# Tuning a nanobody against a PTS EIIA type-4 domain-containing protein

The surface this nanobody covers on its target, a PTS EIIA type-4 domain-containing protein, is part helix and part loop. The helices present two methionines, an isoleucine, an asparagine and a pair of opposite charges. Beside them is a short serine-glycine-serine stretch with aromatic side chains nearby.

Target sequence: MNFILAGHGNIAIEMKKSIEMIAGEYTNLHAITFQLGEGIETLKDKYLKIISQSTEQPFIIITDIFSGSPYNAAAMLAMQNGNIEVISGLSLPLCLALLHIDYSSINLEETFEQLNDMKADFIKSFSQLSKNIAKHEEF

Starting nanobody: QVQLQESGGGLVQPGGSLRLSCAASGDYLSITFIGWYRQSPGKQRELVATIDSSGDTAHVYSVKGRFTISRENAKNAWYLQMNSLKPEDTGVYYCHALTRRDRESWGQGTQVTVSS

Nothing here has been assayed; the structures and all effects on binding are a model's predictions. Residues are numbered sequentially along each chain, without an antibody numbering scheme.

At the start, the binder's CDR2 lies against target K44, M76 and M79, while F33 in CDR1 rests on target I40, N72 and M76. CDR3 covers the target's S67, G68 and S69 and reaches its H8 and F34. Each step makes one mutation in the parent sequence, meaning the best binder so far.

## CDR1 and CDR2 against the helices

Step 1. Predicted affinity for the target after H59F: improved. This CDR2 residue only grazes target M79, whether it is histidine or phenylalanine, so the contacts don't explain the gain. A less polar ring may suit the edge of the methionine patch, or it may sit better against the nanobody itself. F59 joins the parent sequence.

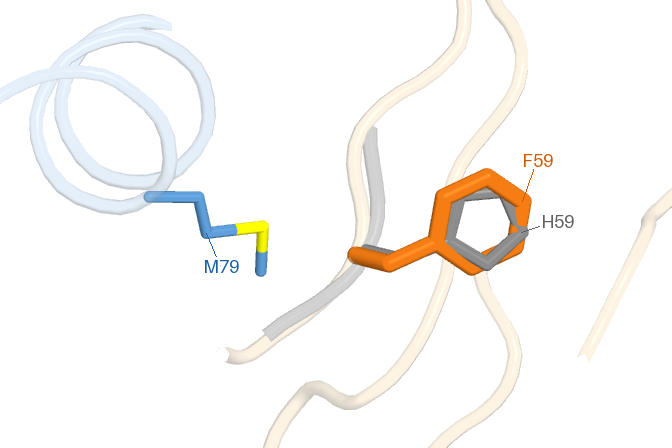
H59F beside target M79, with the old side chain in gray, the new one in orange and the target residue in blue. Dashes in these pictures mark polar contacts in a single prediction; the text goes by what most predictions agree on, which may be fewer bonds.

Step 2. With F33V, the binder is predicted to underperform the parent sequence. In the parent, this CDR1 phenylalanine spans target I40 and N72, whereas valine reaches only I40. Contacts shift elsewhere too: binder T50 meets target M76, and binder L98 moves from target S69 to G68. Those adjustments apparently cannot replace the coverage of a broad, flat ring, and F33 stays.

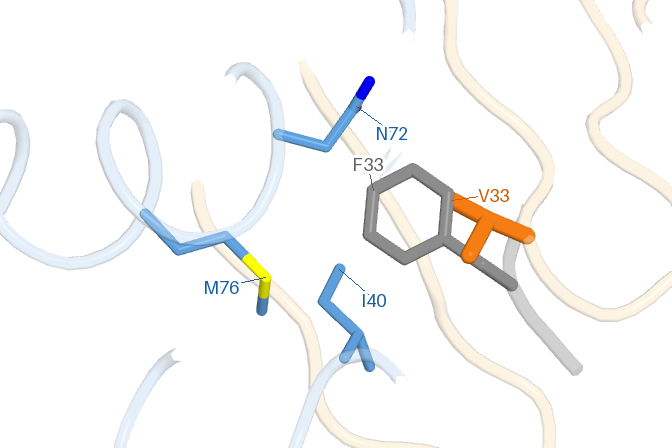
F33V with target I40, N72 and M76.

Step 3. D52K on the target: a large predicted impairment. D52, in CDR2, forms a salt bridge with target K44 while sitting close to the like charge of target E41. Lysine reverses the arrangement, pairing with E41 and bringing its positive charge near K44. It also touches target M76, but binder D56 loses its own bridge to K44. The likely lesson is that one new ion pair does not pay for disrupting the acidic cluster around that lysine. D52 is retained.

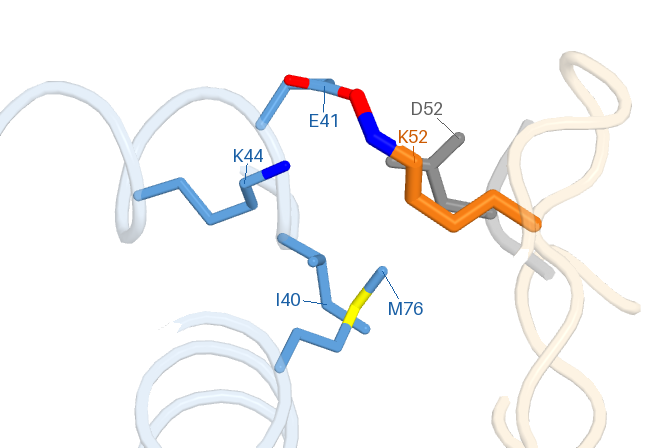
D52K among target I40, E41, K44 and M76.

Step 4. Against the target, the F59R form is predicted to perform worse than the parent sequence. Arginine makes the same marginal contact with target M79 as phenylalanine, so the interface offers no clear cause. Taken with step 1, the result suggests that this position prefers a nonpolar ring to a polar or charged side chain. The parent keeps F59.

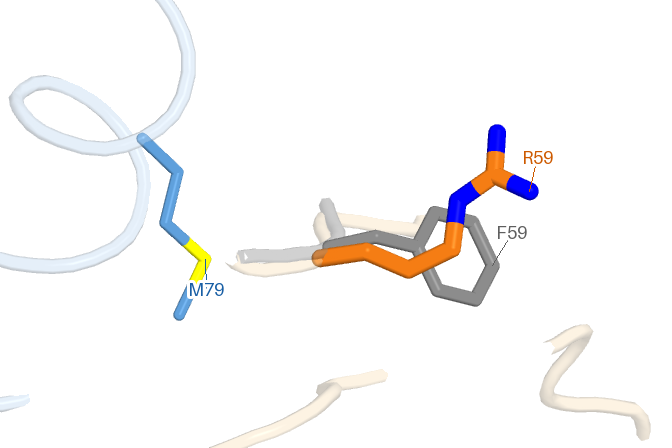
F59R next to target M79.

Step 5. If S53N is applied to the binder, binding is expected to stay flat. Serine at this CDR2 position hydrogen-bonds to target E41 through both its backbone and its side chain. Asparagine keeps only the backbone bond, which suggests that the hydroxyl adds little, perhaps because water can serve the glutamate about as well. A tie leaves the parent sequence as it is.

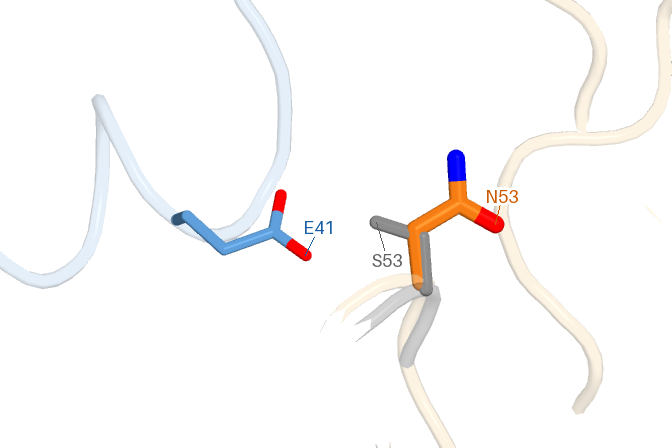
S53N with target E41.

Step 6. D56E is likely a wash, going by the prediction. Either acid at this CDR2 position forms a salt bridge with target K44, so the site seems able to absorb an extra methylene. Binder L98 also picks up a contact with target G68, to no evident benefit. D56 remains.

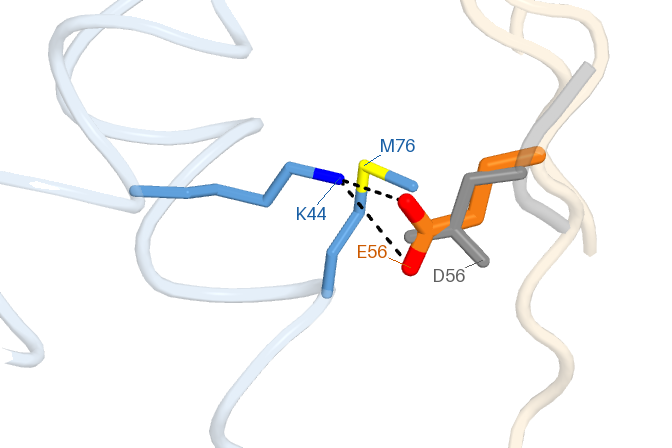
D56E near target K44 and M76.

## CDR3 at the serine loop, and the charged rim

Step 7. Predicted affinity after H96N: sharply reduced. H96, at the base of CDR3, lays its ring against target S67. The smaller asparagine only skims target S67 and N72, and a new contact between binder T50 and target M76 does not compensate. An amide can mimic some of histidine's hydrogen bonding, so the missing ingredient is probably the ring's shape and reach. H96 is kept.

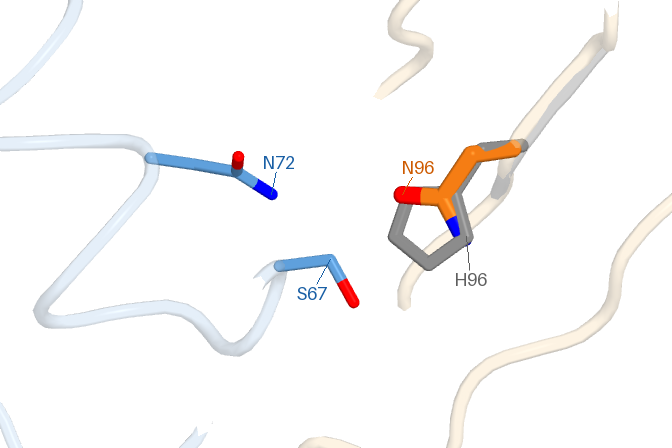
H96N with target S67 and N72.

Step 8. With L98N, the binder is predicted to outperform the parent sequence by a wide margin. Leucine at this CDR3 position simply leans on target S69. Asparagine preserves that contact and adds hydrogen bonds to the backbone of target S67 and to target N72. CDR2 gains contacts as well, with binder T50 meeting target M76 and M79, and binder D52 meeting M76.

The two side chains have a similar branched shape, but only the amide can donate and accept hydrogen bonds. It plausibly satisfies polar groups on the target that leucine could only cover. N98 is carried forward.

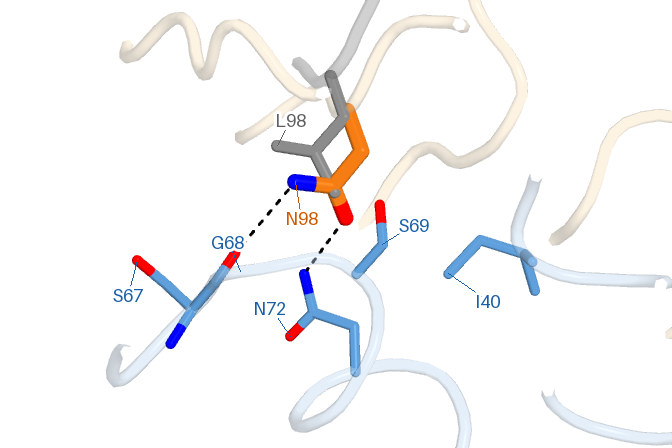
L98N among target I40, S67, G68, S69 and N72.

Step 9. D56S on the target: a probable wash in predicted binding. Back in CDR2, serine gives up the salt bridge to target K44 and is left in faint contact with K44 and target M76. That bridge therefore seems dispensable, possibly because binder D52 is still there to pair with the lysine. The parent sequence is unchanged.

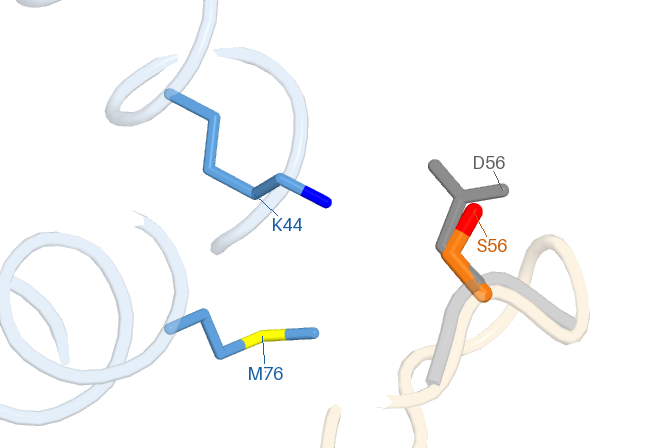
D56S near target K44 and M76.

Step 10. Against the target, the N98I form is predicted to perform far worse than the parent sequence. Isoleucine cannot make the hydrogen bonds to the target's S67 backbone and N72, and it hardly engages those residues or target S69. Binder H96 also loses a hydrogen bond to N72, while binder T50 and D52 let go of target M79 and M76, respectively. With both leucine and isoleucine well behind, the polar amide looks like the feature that matters. N98 stays.

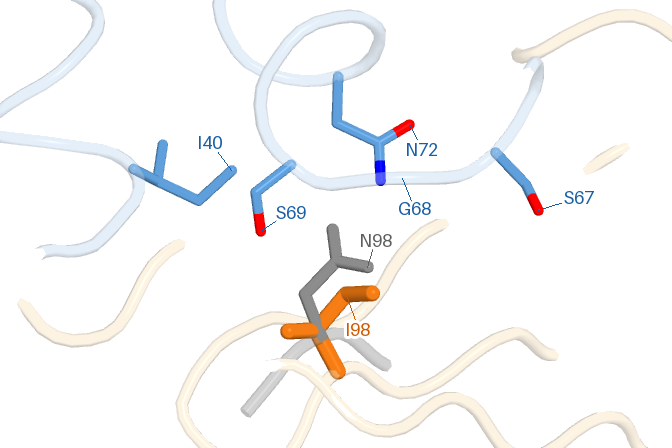
N98I among target I40, S67, G68, S69 and N72.

Step 11. If R100I is applied to the binder, binding is expected to go down. This CDR3 arginine just brushes target G37 and E38, and isoleucine brushes only E38. Binder N98 also loses its packing against target S69. Such light direct contacts explain little. Arginine may offer a longer-range attraction to the acidic E38, or a β-branched residue may alter the loop's shape. R100 is retained.

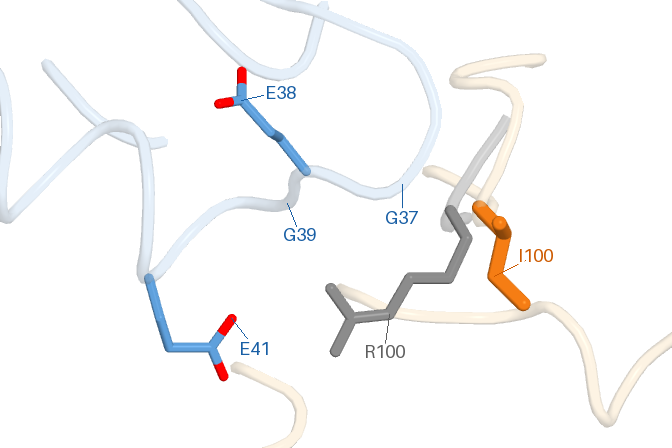
R100I near target G37, E38, G39 and E41.

Step 12. D56K is likely a wash for modelled binding. The salt bridge to target K44 disappears, the new lysine makes only glancing contact with target K44 and M76, and binder S53 gains a hydrogen bond to target E41. Position 56 has now tolerated a longer acid, a small neutral residue and a reversed charge. The contrast with D52K suggests that two acids facing the same lysine can differ greatly in importance. D56 stays in the parent.

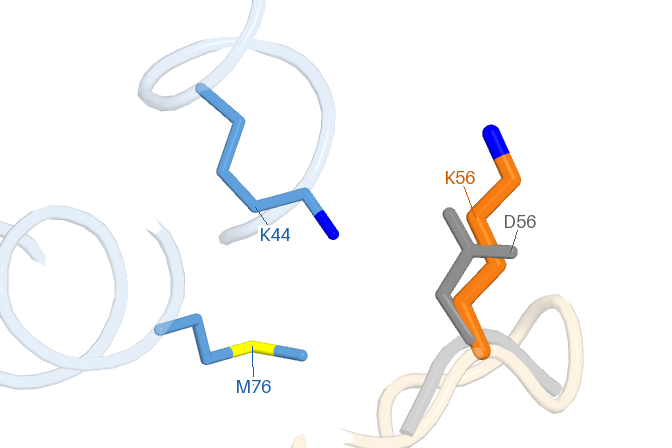
D56K near target K44 and M76.

## Around the methionine patch

Step 13. Predicted affinity after F33Y: greatly reduced. Tyrosine touches the same target residues as phenylalanine, namely I40, N72 and M76. The losses appear around it: binder Y37 comes off target S67, binder T50 comes off target M79, and binder H96 loses its hydrogen bond to N72. One reading is that the added hydroxyl has no room and nudges the neighbors out of place. Since the smaller valine also falls short, the site appears closely matched to F33, which remains.

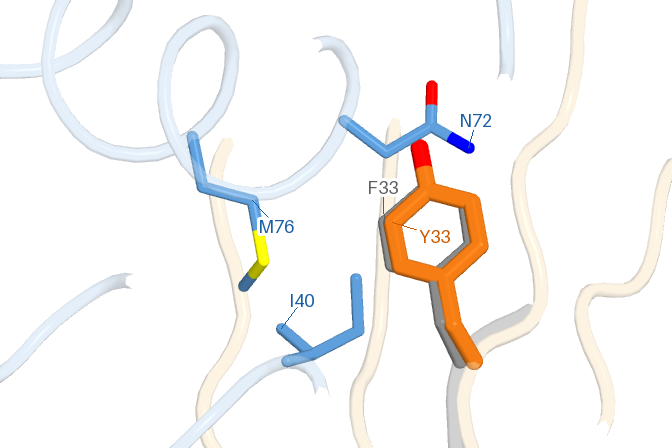
F33Y with target I40, N72 and M76.

Step 14. With T50P, the binder is predicted to outperform the parent sequence. At the start of CDR2, both residues nestle against target M76 and M79. Further along the loop, binder D52 gains contacts with target I40 and E41, and binder S53 gains a backbone hydrogen bond to E41. In exchange, binder F33 loses target M76, binder H96 loses its bond to target N72, and binder N98 loses target S69.

Proline's nonpolar ring should suit methionines, and its restricted backbone may hold CDR2 in a useful shape, though the mixed changes leave the cause uncertain. P50 enters the parent sequence.

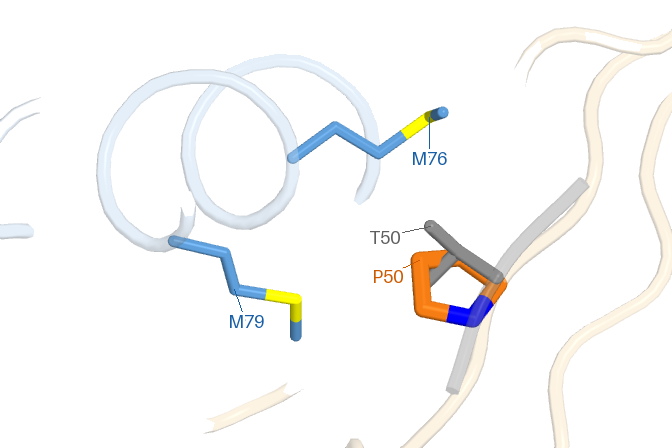
T50P against target M76 and M79.

## The base of CDR3 and the edges of CDR2

Step 15. E104S on the target: a predicted wash. The glutamate, late in CDR3, hydrogen-bonds to target S67, which the shorter serine scarcely reaches. The bond seems to contribute little on balance, perhaps because it only just repays the cost of restraining a flexible, well-hydrated side chain. E104 stays.

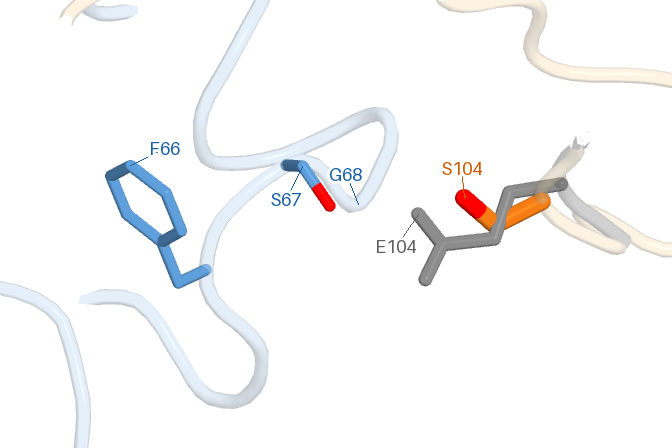
E104S beside target F66, S67 and G68.

Step 16. Against the target, the S54P form is predicted to perform on a par with the parent sequence. S54, in CDR2, makes a backbone hydrogen bond to target E41. Proline has no backbone NH to donate and rests against E41 instead. Binder S53 also loses its backbone bond to E41, and binder D52 loses its packing with target I40 and E41. The new contact or a stiffer loop may offset these losses, but the contacts alone don't account for the tie. S54 is kept.

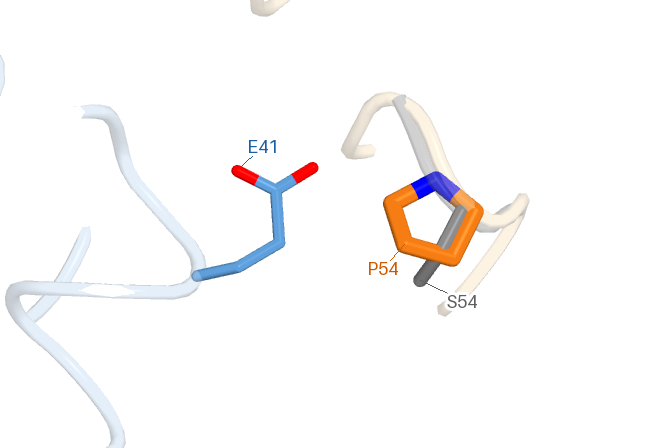
S54P with target E41.

Step 17. If F59R is applied again, now with N98 and P50 in the binder, binding is expected to go down. Phenylalanine's slight touch on target M79 gives way to no lasting contact at all. Binder L47 leaves target N72 and binder T57 loses a backbone hydrogen bond to target Q80, although binder D56 gains target M76 and binder H96 bonds to the backbone of target S67. The agreement with step 4 supports a preference for phenylalanine, probably an indirect one. F59 remains.

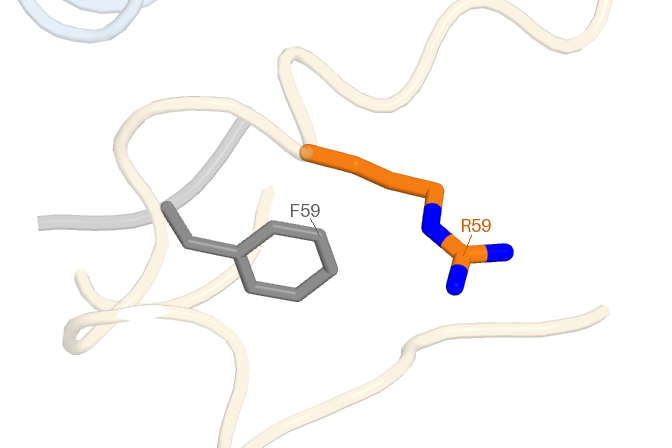
F59R with the old binder laid onto the new pose, and no target residue close enough to be drawn.

Step 18. H96A is likely a setback for predicted binding. Trimming this CDR3 side chain to a methyl removes its packing against target S67 and leaves it without a consistent partner on the target. Alanine and asparagine were tried in different parents, so the sizes of their losses should not be compared directly, but both point to the value of the ring. H96 stays.

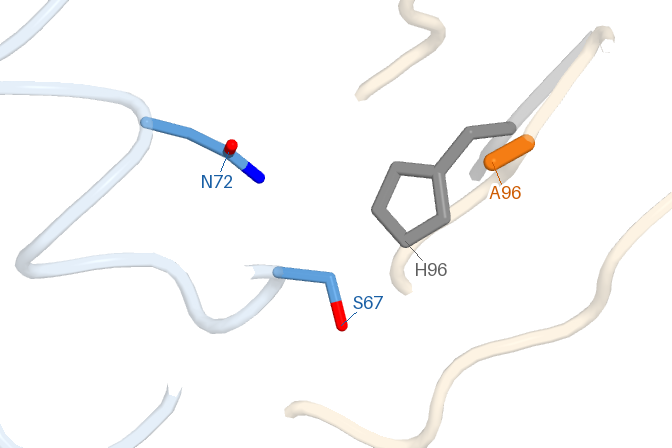
H96A with target S67 and N72.

## The interface as a whole

The best design carries H59F, L98N and T50P. It is predicted to bind far better than the starting nanobody, and its interface is modelled with confidence.

Final sequence: QVQLQESGGGLVQPGGSLRLSCAASGDYLSITFIGWYRQSPGKQRELVAPIDSSGDTAFVYSVKGRFTISRENAKNAWYLQMNSLKPEDTGVYYCHANTRRDRESWGQGTQVTVSS

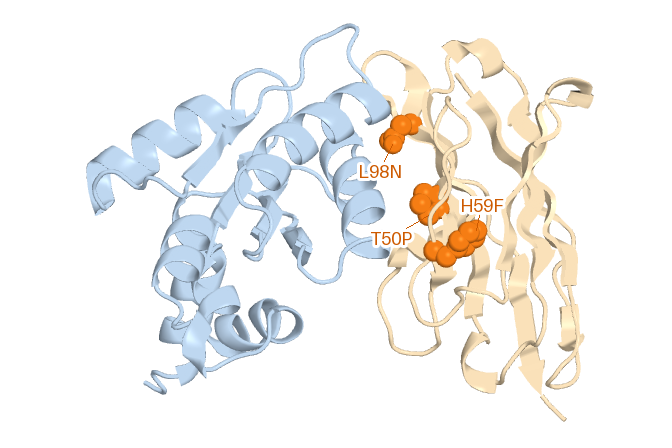
The whole final complex, with the target in pale blue, the binder in pale orange and the side chains that differ from the start as orange spheres.

Around the target's S67, S69 and N72, the predictions favor polar side chains of the right shape: an amide at binder position 98 that links the S67 backbone to N72, and histidine at binder position 96 lying against S67. Binder Y37 and W106 also contact this region, and binder D102 hydrogen-bonds to target H8 and S69, but these three were never varied, so their importance is untested.

On the helices, the predictions favor phenylalanine at binder position 33 over target I40 and N72, proline at 50 against the target's methionines, and aspartate at 52 facing target K44. At the margins they prefer binder F59 and R100, although neither makes much direct contact. Binder positions 53, 54, 56 and 104 tolerate the replacements tried, even when a hydrogen bond or salt bridge is lost.

The binder changes to avoid, by these predictions, are an aliphatic residue at 98, a smaller side chain at 96, valine or tyrosine at 33, a positive charge at 52 or 59, and isoleucine at 100.